# A minibinder against a Bacteroidota pseudouridine synthase

The surface this binder covers combines strands, loops and a little helix, with nonpolar side chains alongside charged and polar ones. It belongs to a pseudouridine synthase RsuA/RluA-like domain-containing protein from Bacteroidota, and the sequence shown may be one domain of it.

Target sequence: MNELFRDGDIEKRYWAVVATKPEPQAGELKHYLVRNEEKNRSFAYDIQKQGSKEARLQYKLIASSDRYHLLEILLLTGRHHQIRCQLSKIGCSIKGDLKYGSPRSNPDGGISLHARSIRFVHPVKKIEIFVEAPVPDDNLWKALTQTLWADMSRPDISSSLI

The binder is a helical miniprotein of 88 residues.

Starting design: SLEERLPRILRALKKASDEGDFSEAGQQLESAFKLVYNELKSYKEKDELIAVLLKFMKAGDKDKPGVVNELFELVKKLGYADVANAAQ

All structures and binding effects here are computed, and none is measured in an experiment. Each variant is made from the best design so far, called the incumbent, and is compared with it.

## Binder helix 2 and the surrounding scaffold

D21->W, in the binder loop leading into helix 2, ranks worse than the starting design. It exchanges a small acid for a bulky aromatic ring. Neither design can be placed reliably on the target, so contacts cannot explain the result, and D21 stays.

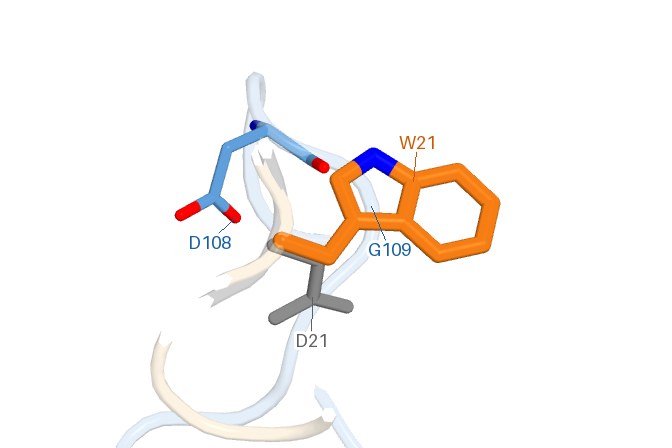
D21->W near target D108 and G109, with the old binder laid onto the new pose; the old side chain is gray, the new one orange and target residues blue. In every panel, a dashed line is a polar contact in that particular model; the text follows the consensus of the predictions, so the two can differ.

With K34->Y in binder helix 2, predicted affinity falls. A flexible, positively charged side chain becomes a stiffer, neutral one. The binding position is uncertain both before and after, which leaves the cause open, and the mutation is dropped.

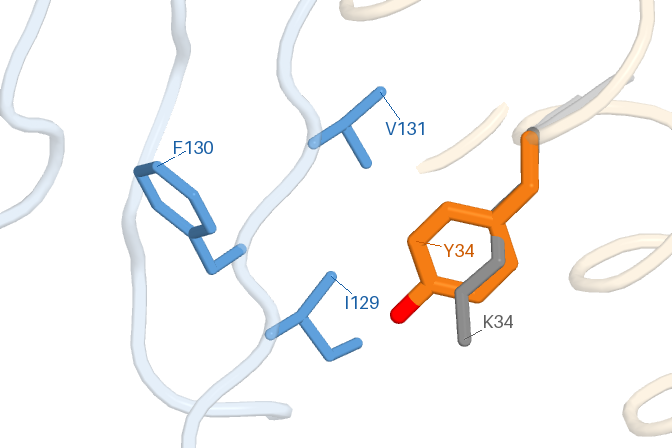
K34->Y near target I129, F130 and V131, with the old binder laid onto the new pose.

Q27->Y and E30->D in binder helix 2, together with D47->Y in helix 3, underperform in silico. Adding aromatic rings and shortening an acid still gives no dependable model of the complex, and no single mutation can be blamed.

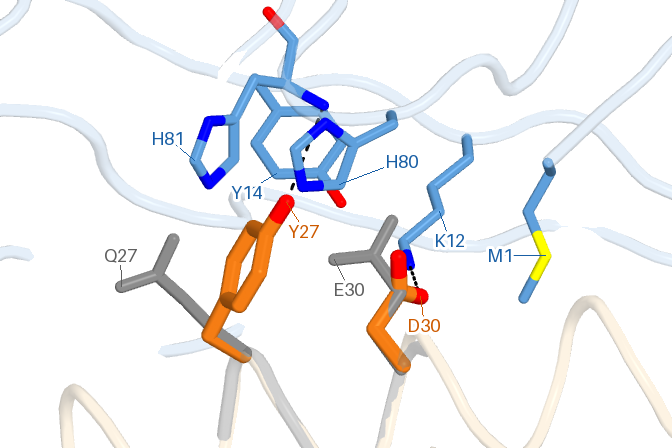
Q27->Y and E30->D near target K12, Y14, H80 and H81, with the old binder superimposed on the new pose.

The combination of K15->R in helix 1, F33->H in helix 2 and Y43->F in helix 3 is predicted to diminish binding. These mutations keep a positive charge, make one ring more polar and remove a hydroxyl from another. There are again no trustworthy contacts to compare, and the starting design remains the incumbent.

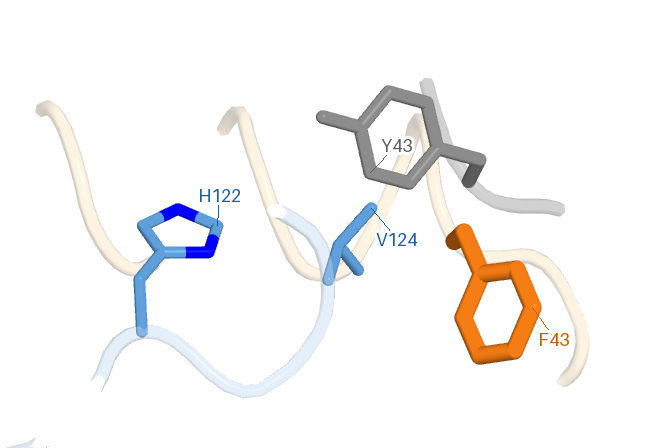
Y43->F with target H122 and V124.

L2->V and P7->L in binder helix 1, together with N69->K in helix 4, rank far better. The binder now takes a defined position on the target, yet none of the new side chains makes steady contact with it, so the benefit is probably indirect. Proline lacks the backbone NH that supports a helix, and replacing it with leucine may steady the fold that presents helices 2 and 3. That mutation is not isolated, however, so the credit belongs to the set, and all three are carried forward.

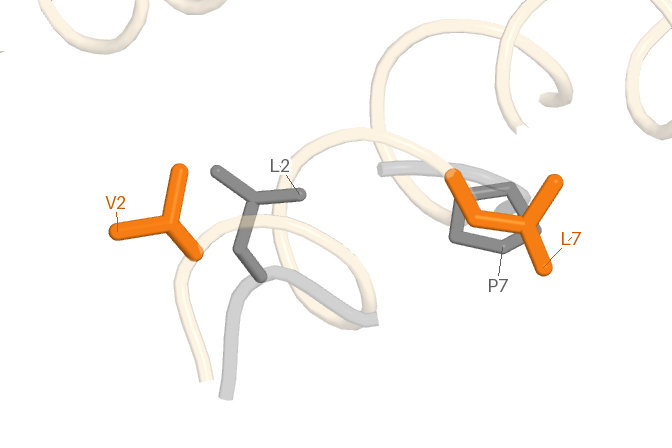
L2->V and P7->L, with no target residue close enough to be drawn.

## The target's nonpolar strands and N-terminal segment

L53->F, in binder helix 3, is predicted to boost binding. The leucine rests against target I118, while the phenylalanine keeps that contact and also reaches target I10 and F120. The larger ring appears to fill a nonpolar patch spanning a loop and a strand more completely.

Elsewhere, binder D21 loses its hydrogen bond to target H81, binder Q27 eases away from target G78, and binder K46 loses its salt bridge with target E3. Better hydrophobic packing seems to outweigh those losses, and F53 joins the incumbent.

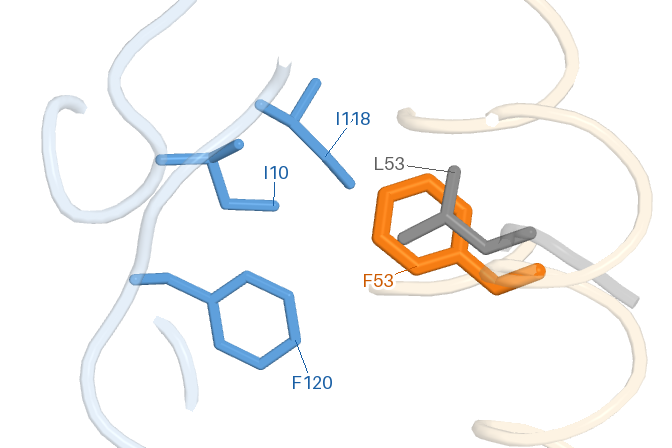
L53->F with target I10, I118 and F120.

N38->I, in binder helix 2, ranks far worse. The asparagine lies against target L4 and forms a hydrogen bond with the backbone of target F5, whereas the variant has no well-defined binding position. Isoleucine is similar in size but has no polar group to offer an exposed backbone, which probably accounts for the loss. N38 is retained.

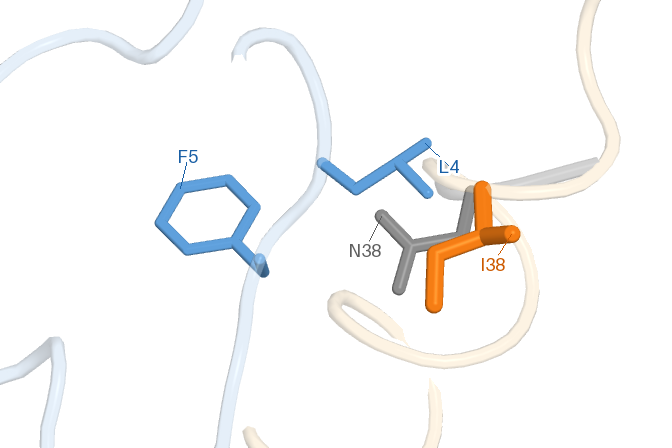
N38->I near target L4 and F5, with the variant laid onto the earlier design's pose.

With M57->L in binder helix 3, predicted affinity falls sharply. The methionine shares target I118 with binder F53, and with leucine the whole docking arrangement becomes uncertain. Both side chains are hydrophobic, so shape is the likelier issue: unbranched methionine can bend into spaces that a branched leucine may not fit. The incumbent keeps M57.

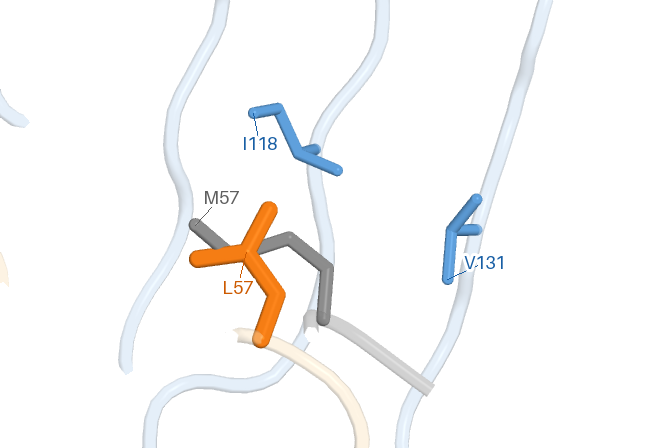
M57->L with target I118 and V131.

A variant carrying Q27->I and E30->F in helix 2 and K64->Q in helix 4 underperforms badly in silico. In the incumbent, Q27 only grazes target Y14, G78 and R79, and K64 has no lasting contact. Binder E30 lies against target I10 and K12 and forms a salt bridge with the latter. The variant cannot be placed with confidence. Loss of the salt bridge is a plausible cause, though this comparison cannot separate the mutations, and none is kept.

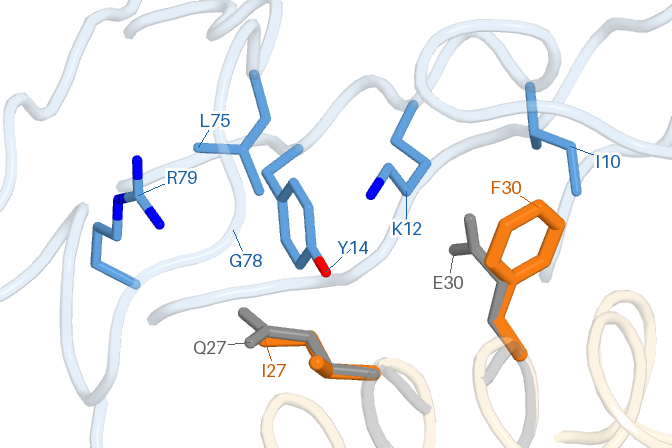
E30->F and Q27->I near target I10, K12, Y14, G78 and R79, with the variant laid onto the earlier design's pose.

K34->L, in binder helix 2, is predicted to diminish binding greatly. The lysine leans on target F5, and the leucine variant has no reliable bound position. A phenylalanine neighbour might seem to invite leucine, but lysine supplies its own nonpolar stem while keeping a tip suited to water. That combination may be what the site needs, and K34 stays.

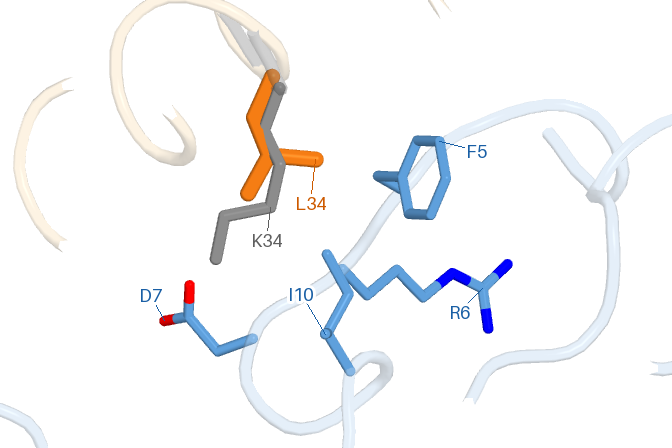
K34->L near target F5, R6, D7 and I10, with the variant superimposed on the earlier design's pose.

## The target's G78–H81 loop and its surroundings

Q27->R, in binder helix 2, outperforms the incumbent in silico. Where glutamine merely brushes the surface, arginine forms a hydrogen bond to the backbone of target G78 and lies along target R79 and H80. Nearby, binder D21 regains its hydrogen bond to target H81, and binder E24 comes to rest against target H80.

Arginine's reach and hydrogen-bond donors appear to secure this end of the helix against the loop. It also comes close to the like charge of target R35, but any repulsion seems smaller than the benefit. R27 is carried forward.

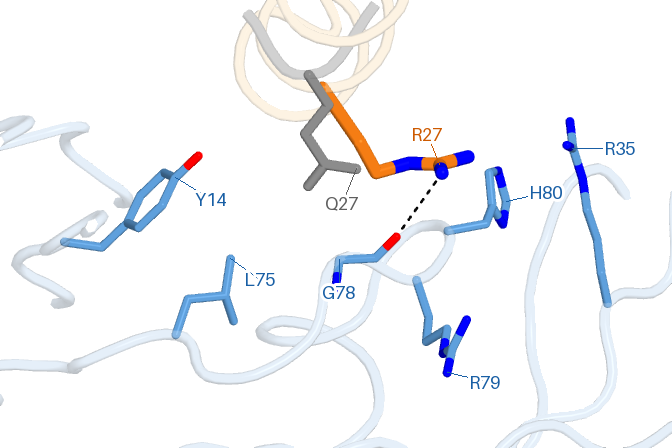
Q27->R with target Y14, R35, G78, R79 and H80.

Together, E19->N in helix 1, E24->H in helix 2 and M57->W in helix 3 rank far worse. Beforehand, binder E19 skims target N40, binder E24 meets target H80, and binder M57 meets target I118. Afterwards, no dependable complex emerges. Tryptophan may be too bulky for a site that also disfavors leucine, but the removal of two acids could matter as well. The incumbent is unchanged.

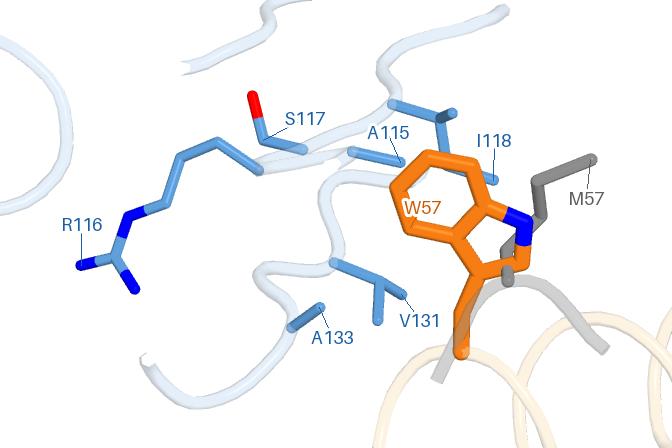
M57->W with target A115, R116, S117, I118, V131 and A133.

With D21->N in the binder loop, predicted affinity falls steeply. The aspartate forms a hydrogen bond with target H81 and a salt bridge with target R84, while the variant's placement is unresolved. Asparagine has nearly the same shape and can still make hydrogen bonds, so the missing negative charge is the most likely explanation. D21 is retained.

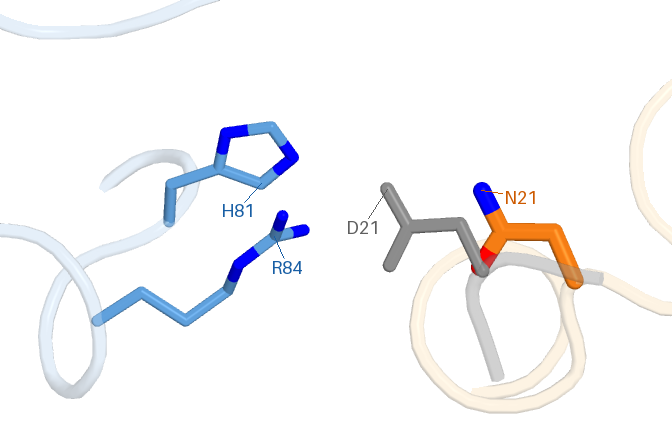
D21->N with target H81 and R84.

## The target's H122–V124 loop and the face opposite helices 2 and 3

Y43->H, in binder helix 3, leaves predicted affinity about the same. The tyrosine forms a hydrogen bond with target E3 and sits against target V124. Histidine keeps only the V124 contact, while binder D47 gains a hydrogen bond to target H122. The exchange of polar contacts may roughly balance, and with no clear advantage the incumbent keeps Y43.

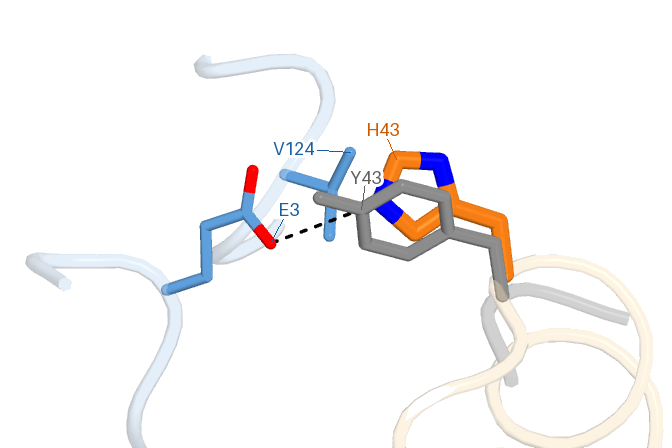
Y43->H with target E3 and V124.

E30->F on its own, in binder helix 2, ranks far worse. Glutamate touches target I10 and K12 and pairs its charge with that lysine, whereas the phenylalanine variant has no settled position. A ring can offer nonpolar surface but cannot replace the salt bridge, and it may also crowd the site. This mutation could be enough to explain the earlier result with Q27->I and K64->Q, although that does not show those two to be harmless. E30 stays.

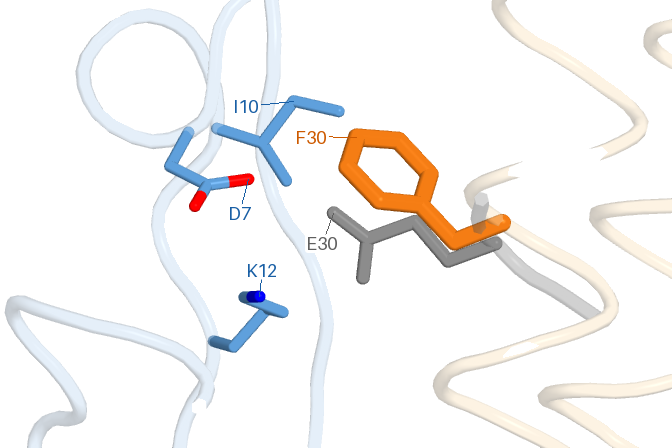
E30->F with target D7, I10 and K12.

Y37->T in binder helix 2, combined with Y43->K and K58->I in helix 3, underperforms in silico. Binder Y37 covers target F5 and P123, while the smaller threonine makes only glancing contact with target L4 and P123. Binder K43 still meets target V124 but lacks the hydrogen bond to target E3. Binder I58 keeps the lysine's contact with target V131 and adds target A133.

Helix 3 gains elsewhere too: K46 reaches target V124, D47 forms a hydrogen bond with target H122, and I50 meets target P123. On helix 2, however, N38 loses both its contact with target L4 and its hydrogen bond to the backbone of target F5. The looser hold on the target's N-terminal loop probably outweighs the gains, though the mutations are not separated. None is carried forward.

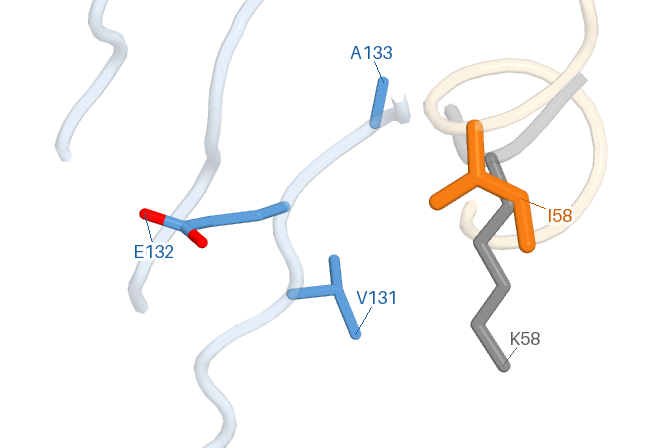
K58->I with target V131, E132 and A133.

K34->L in helix 2, now made in the incumbent that carries R27, ranks far worse. Lysine rests on target F5, but leucine contacts target A115, S117, I118, V131 and A133 because the binder sits in a different pose. The added hydrophobic surface may encourage a competing arrangement, so these new contacts should not be read as additions to the existing interface. K34 is retained.

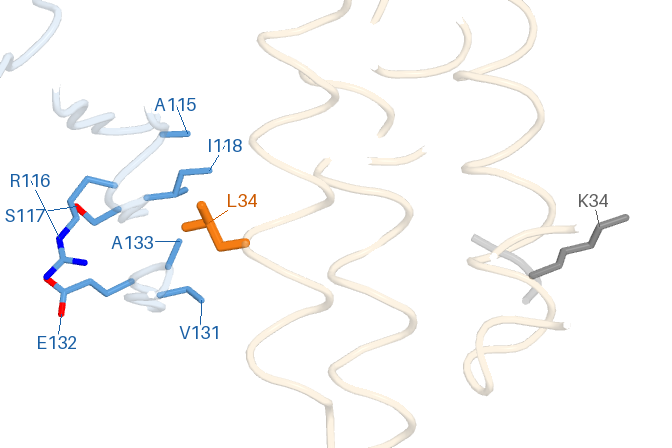
K34->L near target A115, S117, I118, V131 and A133, with the old binder laid onto the new pose.

## The interface as a whole

The best design overall carries L2->V, P7->L, Q27->R, L53->F and N69->K. It ranks far better than the start, and its interface is predicted with confidence.

Final design: SVEERLLRILRALKKASDEGDFSEAGRQLESAFKLVYNELKSYKEKDELIAVFLKFMKAGDKDKPGVVKELFELVKKLGYADVANAAQ

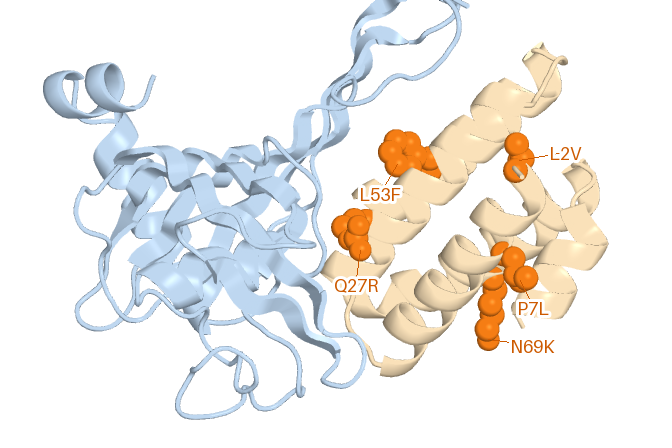
The whole final complex, with the target pale blue, the binder pale orange and the side chains that differ from the start as orange spheres.

The predictions favor a binder whose helix 3 lays well-fitted nonpolar side chains across the target's strands. Position 53 prefers phenylalanine to leucine against target I10, I118 and F120, and position 57 prefers flexible methionine beside target I118. Binder I50 meets target H122, and binder L54 meets target F120, I129 and V131, though neither position is varied here.

Along helix 2 and the loop before it, the predictions favor specific polar partners: an acid at 21 for target H81 and R84, arginine at 27 for the target's G78–H80 stretch, glutamate at 30 for target K12, and asparagine at 38 for the backbone of target F5. Binder F33, K34 and Y37 gather around that same phenylalanine, with lysine the preferred residue at 34. Position 43 accepts either tyrosine or histidine. Scaffold positions away from the interface also count, and V2, L7 and K69 are favored as a group.

What the predictions disfavor is neutralizing D21, putting the tested hydrophobic residues at 30, 34 or 38, and treating leucine as interchangeable with M57. Extra contacts appear to help only when the binder keeps its pose and its hold on the target's N-terminal loop.